# Nanobody mutations at an acidic surface of a DUF2185 protein

The nanobody covers a patch of β-strands on a bacterial DUF2185 domain-containing protein, where leucine, valine and alanine side chains offer a hydrophobic surface. Two acidic loops adjoin the patch. CDR2 meets one, while CDR3 lies across the strands and reaches the other. Every structure and outcome here reflects a computed picture of the interface, and none is a laboratory measurement.

Target sequence: MQPIDENPNKAVLTTRYVIKNNSPVVCVIYDEDGDWQFLGIEEIDESDAVVLSMKEMIKHDGTLCNIPELECGQSAVRENIHSPWRIE

Starting nanobody: EVQLLESGGGLVQPGGSLRLSCAASGFTLSDHSTSWVRQAPGKGPEWVSGISGRRGRIYYARSVKGRFTISRDNSKNTLYLQMNSLRAEDTAVYYCARTLFLLYRGQLIVVTLYRGQGTLVTVSS

This is the structural model for those sequences.
């Protein structure tokens, strides 16, 4: 599954640092339940979590279209916005 | 369009038991993570228990582990909370909620998307 193939209205989780501060997404989790998380470099707690649609998440960061195909339980990581994605 | 309807609250003595129900409509419970959240008078919300969508992984707050059991009946699209060994501090309005889970560095982060109107549980002698 790639973010562009997901239901565009599906609720996904990111951080206030990614959305408000334009921190680059460096970790994308496609979890065992088929839910998505988009994390920056910052350490977070519950108060930092932000929900938006997949469509809005991709609109915020178009480089998410380059994430390779993920299976449930996989993550994609990169060092910075200019680095290639790696599956973990 | 999403609706969550809690029921089963009431007055119960300490040490007693109660079973809460939540009828969900507008989404399928087996595809989505859901939780029970409670709010005691004058306090903020406290997450109690949750169940993940596809894998059905179950989580409990430390304060209720061993006493409360979360379950769901997918044929009725209904979430349950069996509460045993009730204590006065369990007195609260109990909400059924559609939530997201993130296991971050060994900690469970829970984000509430929607919740119902709640059902009152009072534990008092």
């Amino acid at each position: 599954m790639q973010p562009i193939d997901e239901n565009p209205n599906k609720a996904v989780l990111t951080t206030r640092y990614v959305i408000k501060n334009n921190s680059p997404v460096v970790c994308v989790i496609y979890d065992e339940d088929g839910d998505w998380q988009f994390l920056g470099i910052e350490e977070i707690d519950e108060s930092d979590a932000v929900v938006l649609s997949m469509k809005e998440m991709i609109k915020h960061d178009g480089t998410l279209c380059n994430i390779p195909e993920l299976e449930c339980g996989q993550s994609a990581v990169r060092e910075n916005i200019h680095s290639p994605w790696r599956i973990e | 369009e999403v609706q969550l309807l809690e029921s089963g609250g009431g007055l119960v003595q300490p040490g007693g038991s109660l079973r809460l129900s939540c009828a969900a409509s507008g989404f399928t419970l087996s595809d989505h993570s859901t939780s029970w959240v409670r709010q005691a008078p004058g306090k903020g919300p406290e997450w109690v228990s949750g169940i993940s969508g596809r894998r059905g992984r179950i989580y409990y707050a430390r304060s209720v582990k061993g006493r409360f059991t979360i379950s769901r009946d997918n044929s009725k699209n209904t979430l349950y909370l069996q509460m045993n060994s009730l204590r006065a501090e369990d007195t609260a309005v109990y909400y059924c909620a559609r939530t997201l889970f993130l296991l971050y560095r060994g900690q469970l982060i829970v984000v509430t998307l929607y919740r119902g109107q709640g059902t009152l549980v009072t534990v008092s002698s």

Numbering is sequential along each chain and follows no antibody scheme. At the start, the binder's Ser52, Arg54 and Arg55 gather around the target's Glu32–Asp33 loop. Its Leu100, Leu102, Val111 and Leu113 cover the strands, and its Tyr104, Arg105 and Ile109 meet the target's Glu43–Glu46 stretch. Each mutant is made from, and compared with, the baseline, meaning the best design so far.

## H32K + L100Q + T112P

In CDR3, Leu100 rests against the target's Leu13, while the binder's His32 and Thr112 make no lasting contact. The mutant is predicted to bind far worse, and it has no reliable placement on the target. A polar amide may suit the hydrophobic patch poorly, or proline may distort CDR3, but the effects cannot be separated.

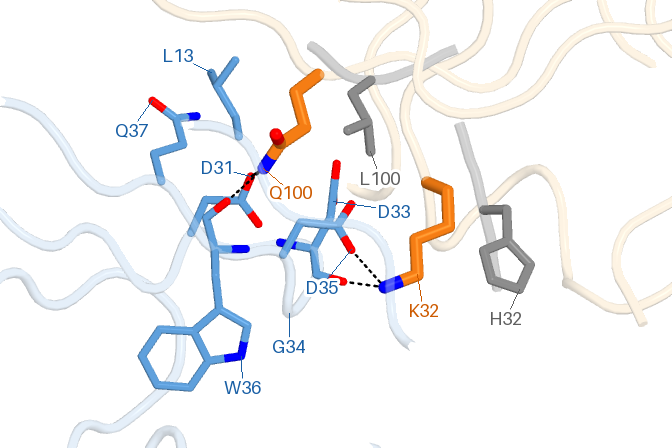
L100Q and H32K, with old side chains in gray, new ones in orange and target residues, including Leu13, Asp33 and Asp35, in blue. In every panel, a dashed line is a polar contact in that particular model; the description keeps to bonds found in a majority of the models.

## L100R + Y104R + Q107K

The binder's Leu100 touches target Leu13, its Tyr104 lies against target Leu39 and Ile44, and its Gln107 has no regular partner. Predicted affinity is much lower, with no trustworthy binding geometry. Although the target is acidic, two of the added positive charges replace residues on hydrophobic spots, where burying a charge is probably costly.

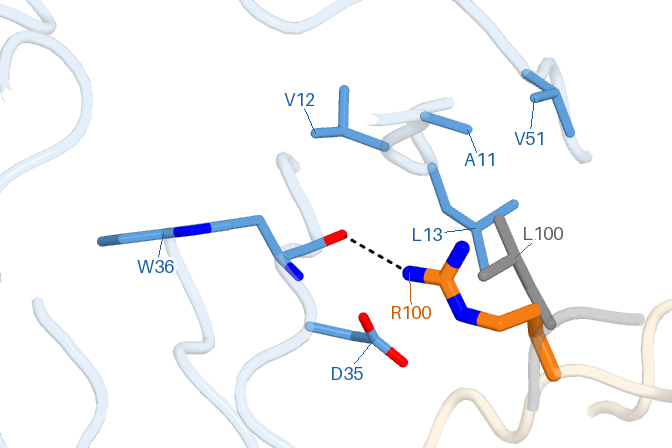
L100R beside the target's Ala11, Leu13, Asp35 and Val51.

## R105Q + I109R + V110Y

Binder Arg105 forms a salt bridge with target Glu43. Further along CDR3, Ile109 sits against the target's Ile44, Asp45 and Glu46, and Val110 grazes that same Glu46. This combination is predicted to bind far worse, and its contacts are uncertain. Losing either the salt bridge or the isoleucine's fit could be responsible, as could the added tyrosine.

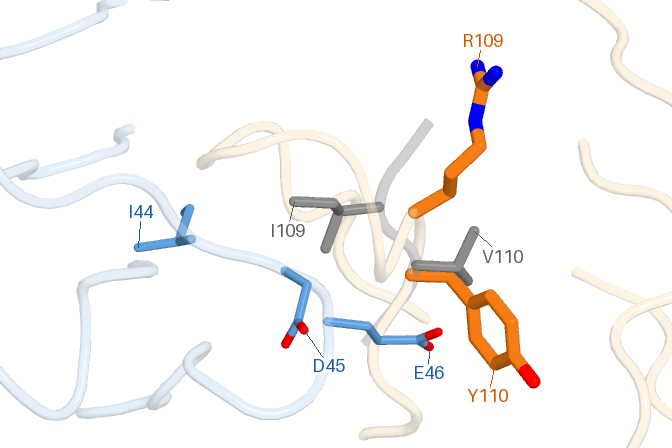
I109R and V110Y laid onto the baseline's pose, near target Ile44, Asp45 and Glu46.

## D31E + R55K + L103E

In CDR2, Arg55 leans on target Glu32 and hydrogen-bonds through its backbone to target Asp33. The binder's Asp31 and Leu103 have no consistent contacts. Predicted affinity is higher, and this mutant becomes the baseline.

Lys55 keeps both of the arginine's interactions, Glu31 brushes target Asp33, and Glu103 stays unpartnered. Elsewhere, the backbone of binder Val110 gains a hydrogen bond to target Glu46. CDR3 may be seated better, but no single mutation can take the credit.

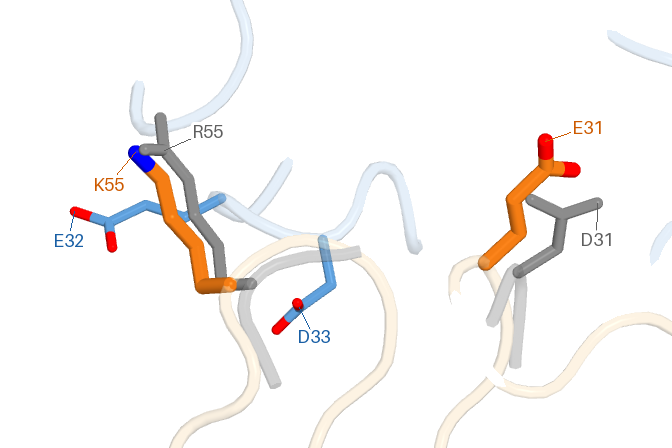
R55K and D31E with the target's Glu32 and Asp33.

## K55G + Y104F + Q107T

Binder Lys55 engages the target's Glu32–Asp33 loop, Tyr104 covers target Leu39 and Ile44, and Gln107 holds no contact. The mutant is predicted to bind much worse and finds no dependable position. Glycine could loosen CDR2, and phenylalanine lacks the tyrosine's hydroxyl, though the threonine may contribute too.

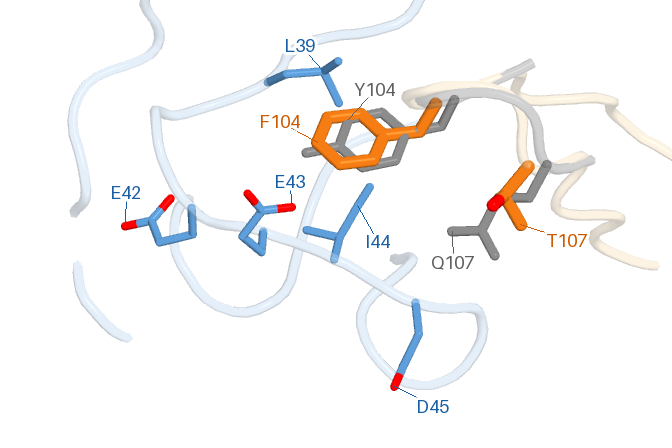
Y104F and Q107T near target Leu39, Glu43, Ile44 and Asp45.

## Q107K

The binder's Gln107, in CDR3, has no persistent contact with the target. With lysine there, predicted affinity is far lower and the complex is poorly defined. The contacts do not explain this. It does show that adding positive charge near an acidic loop is no guarantee of a predicted gain.

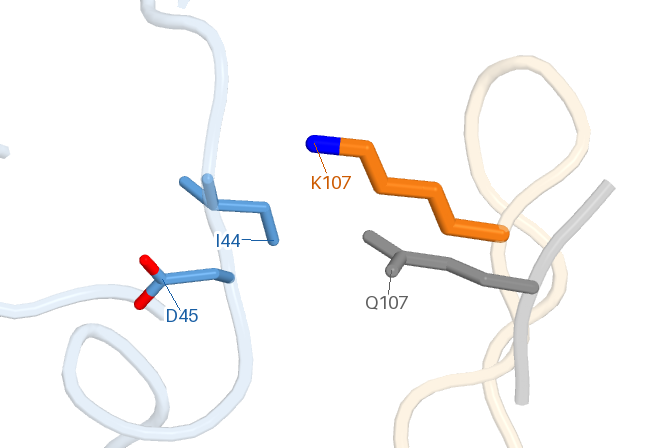
Q107K alongside the target's Ile44 and Asp45.

## R105G

Binder Arg105 lies against target Glu43 and pairs with its charge. The glycine mutant is predicted to bind far worse, leaving no credible arrangement to inspect. The likely cost is the loss of both the salt bridge and the packing, perhaps with extra flexibility in CDR3.

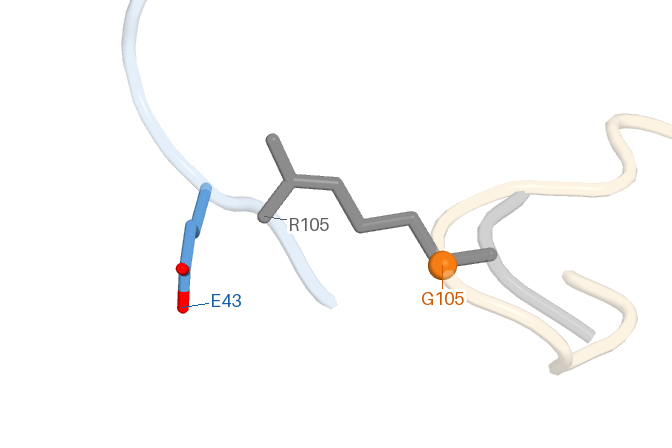
R105G next to the target's Glu43.

## S33L

Ser33, in the binder's CDR1, only skims target Asp35. Leucine gives a much lower predicted affinity, and the nanobody's position becomes uncertain. A bulky hydrophobic side chain probably fits badly so near a carboxylate that favors water or polar partners.

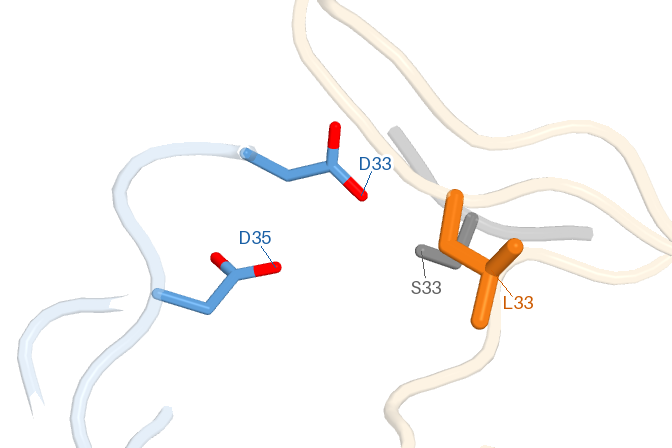
S33L on the binder, with the target's Asp33 and Asp35.

## S33A + S52T + Y104R

The binder's Ser33 lightly touches target Asp35, its Ser52 hydrogen-bonds to target Asp33, and its Tyr104 rests on target Leu39 and Ile44. This mutant is predicted to bind worse, so the baseline stays.

Ala33 and Thr52 merely graze target Asp33, and Arg104 keeps only a faint contact with target Leu39. The binder also loses the Lys55 backbone bond to target Asp33 and the packing of Arg105 against target Glu43. In exchange, its Arg98 forms a salt bridge with target Asp35, its Leu100 meets that same aspartate, and its Phe101 backbone bonds to target Gln37. Binder Arg54 also no longer sits by the like charge of target Lys10. These gains apparently fail to repay the losses at both acidic loops.

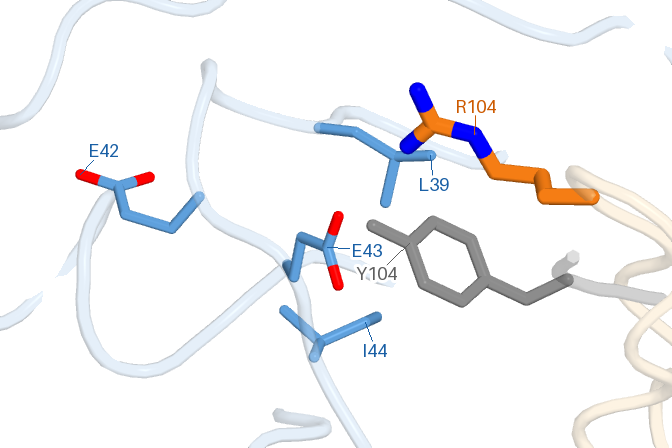
Y104R among target Leu39, Glu42, Glu43 and Ile44.

## G53Y

Binder Gly53 makes a glancing contact with target Asp33. Predicted affinity is far lower with tyrosine, and no clear binding mode emerges. Its CDR2 neighbors hydrogen-bond to that aspartate, so the turn may have no room for a ring, or may need a backbone shape that glycine adopts easily.

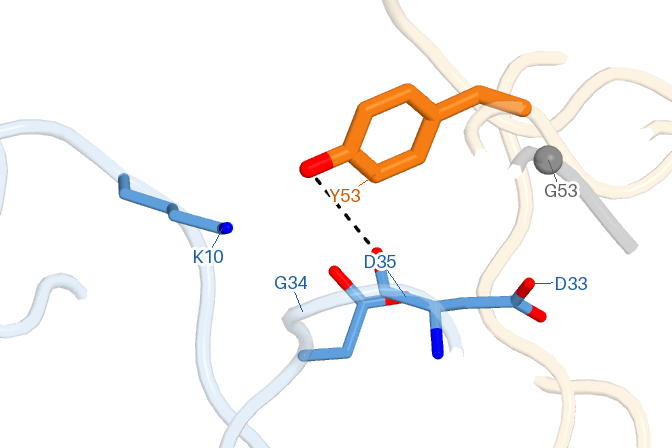
G53Y with the target's Lys10, Asp33, Gly34 and Asp35.

## E31K + R54W + F101N

Binder Arg54 presses against target Asp33 and hydrogen-bonds with it, though it also lies near the target's positive Lys10. The binder's Glu31 brushes the same aspartate, and its Phe101 skims target Leu13, Asp31 and Gln37. The mutant is predicted to bind much worse and cannot be placed with confidence. Disruption around target Asp33 is plausible, but any of the mutations could be at fault.

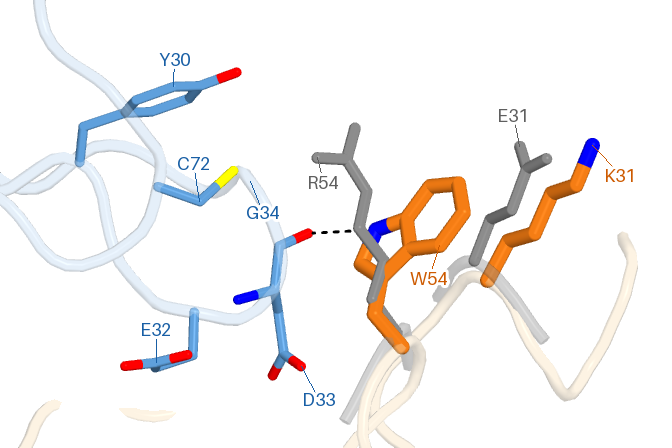
R54W and E31K near target Tyr30, Glu32, Asp33 and Cys72.

## Y104L

The binder's Tyr104 spans target Leu39 and Ile44. Leucine leaves predicted affinity far lower, with no well-defined interface. Hydrophobic character alone seems insufficient here, and the tyrosine's reach or polar tip may matter.

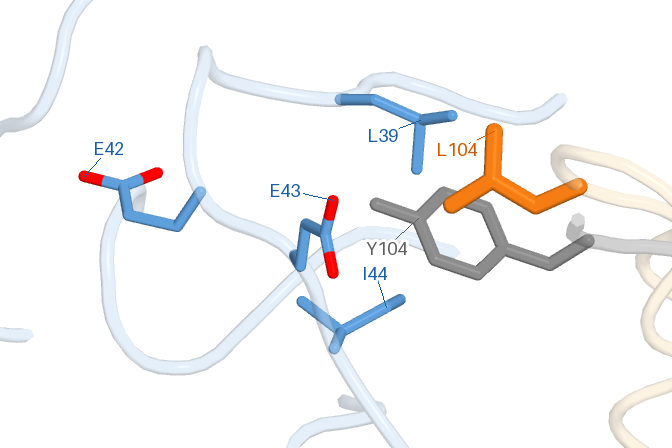
Y104L beside the target's Leu39, Glu43 and Ile44.

## K55R + F101I + Q107K

Binder Lys55 contacts target Glu32 and Asp33. In CDR3, Phe101 lightly meets target Leu13, Asp31 and Gln37, while Gln107 has no fixed partner. The mutant is predicted to bind far worse, and its orientation is unresolved. Since arginine at 55 makes the same contacts as lysine in the starting design, and Q107K alone causes a large predicted loss, Q107K may be enough to account for this.

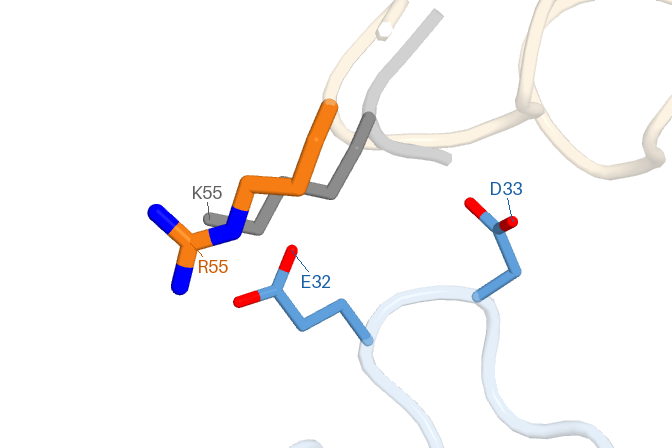
K55R at the target's Glu32 and Asp33.

## R57N

Arg57, in CDR2, makes a salt bridge with target Glu32. Predicted affinity is much lower with asparagine, whose contacts cannot be read reliably. A shorter, neutral side chain cannot form that charge pair, which suggests the bridge helps hold CDR2 in place.

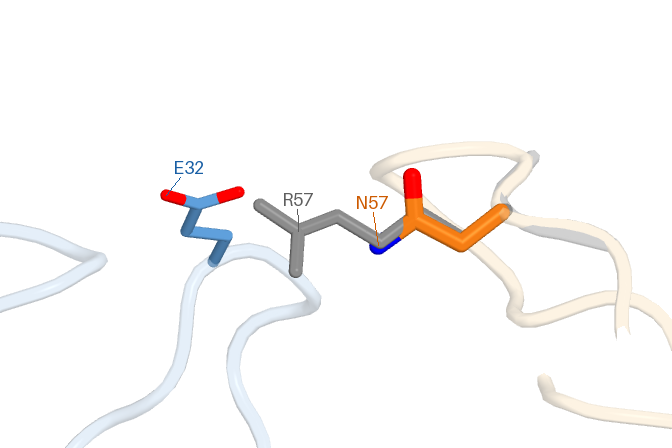
R57N overlaid on the baseline's pose, with target Glu32.

## I109Y

Binder Ile109 nestles against target Ile44, Asp45 and Glu46. With tyrosine, the nanobody is predicted to bind far worse and lacks a convincing docked position. The larger ring may crowd this stretch and disturb the adjacent backbone bond from binder Val110 to target Glu46.

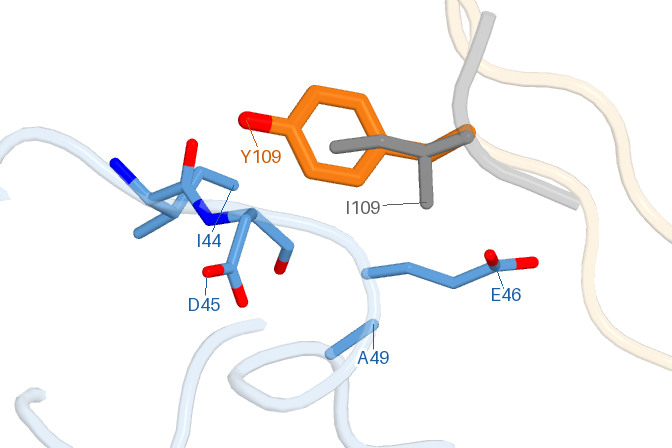
I109Y superimposed on the baseline's pose, by target Ile44, Asp45, Glu46 and Ala49.

## R57Y + L100G + R105I

The binder's Arg57 and Arg105 form salt bridges with target Glu32 and Glu43 respectively, and its Leu100 lies on target Ala11 and Leu13. Predicted affinity is far lower, and no reliable complex results. Removing both charge pairs and a hydrophobic contact probably weakens the whole site, in line with the single mutations of each arginine.

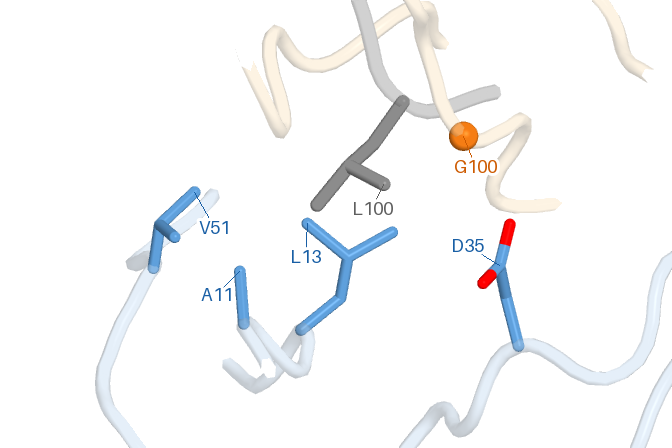
L100G with the target's Ala11, Leu13, Asp35 and Val51.

## Y104V

In the baseline, binder Tyr104 still covers target Leu39 and Ile44. The valine mutant is predicted to bind much worse, and its placement is doubtful. Like leucine, valine may be too short to span the pair. Length is unlikely to be the whole story, since arginine makes little contact there in S33A + S52T + Y104R, although that mutant suffers a smaller predicted loss.

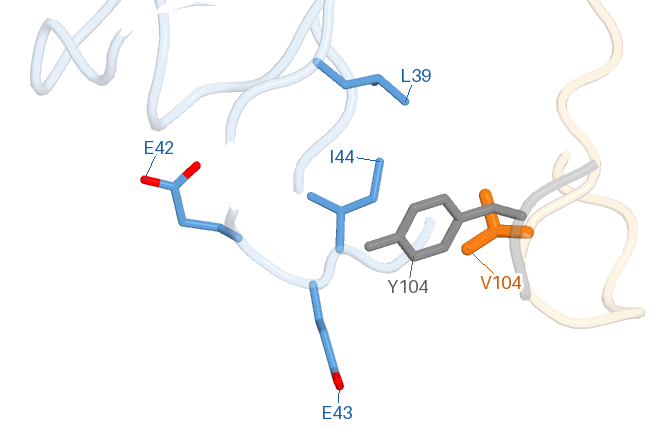
Y104V near target Leu39, Glu42, Glu43 and Ile44.

## K55A

Binder Lys55 rests against target Glu32, with its backbone hydrogen-bonded to target Asp33. The alanine mutant is predicted to bind better and becomes the baseline.

Ala55 keeps both interactions, so neither needs a long, charged side chain. Binder Arg54 loses its hydrogen bond to the backbone of target Asp33. The contacts do not explain the gain, though removing a positive charge between the binder's Arg54 and Arg57 might ease repulsion within CDR2.

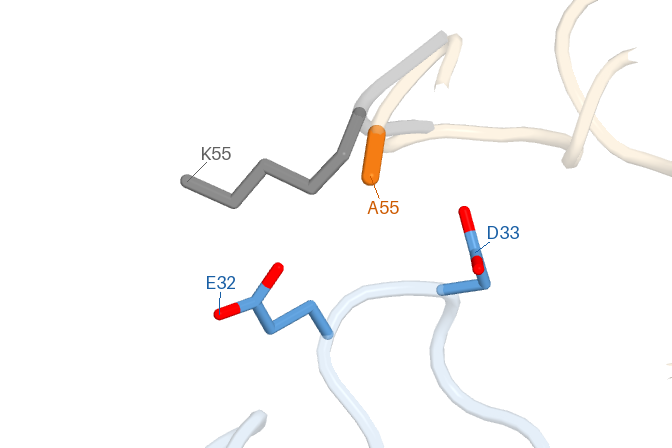
K55A beside the target's Glu32 and Asp33.

## D31E + R55A + L103E

The best design overall carries D31E + L103E, with position 55 changed from arginine through lysine to alanine. It is predicted to bind far better than the starting nanobody, although confidence in its modelled interface is only moderate.

Final nanobody: EVQLLESGGGLVQPGGSLRLSCAASGFTLSEHSTSWVRQAPGKGPEWVSGISGRAGRIYYARSVKGRFTISRDNSKNTLYLQMNSLRAEDTAVYYCARTLFLEYRGQLIVVTLYRGQGTLVTVSS

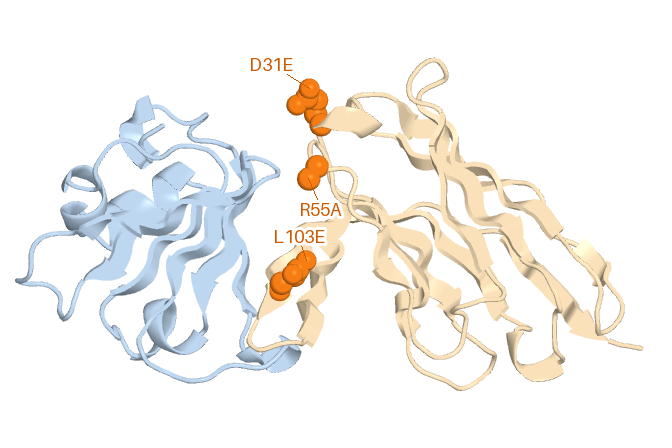
The whole final complex, with the target in pale blue, the binder in pale orange and side chains that differ from the start as orange spheres.

## What this target wants from a binder

The predictions favor an arginine at each acidic loop: binder Arg57 for target Glu32, and binder Arg105 for target Glu43. Replacing either alone sharply lowers predicted affinity. Around target Asp33 they favor a compact CDR2 turn, with hydrogen bonds from Ser52 and the backbones of Gly53, Arg54 and Ala55. Glycine is preferred to tyrosine at binder position 53, and alanine to lysine at 55.

In CDR3, the predictions favor Tyr104 over target Leu39 and Ile44, and Ile109 against the target's Ile44–Glu46 stretch, with a backbone bond from binder Val110 alongside. The binder's aliphatic Leu100, Val111 and Leu113 cover target Ala11 and Val51, and its Leu102 meets target Gln37, although no single mutation tests these four.

The computed results argue against bulky replacements at binder positions 33, 53 and 109, shorter aliphatic residues at 104, and lysine at 107. Despite the target's acidity, positive charge appears most useful where it has a specific carboxylate partner.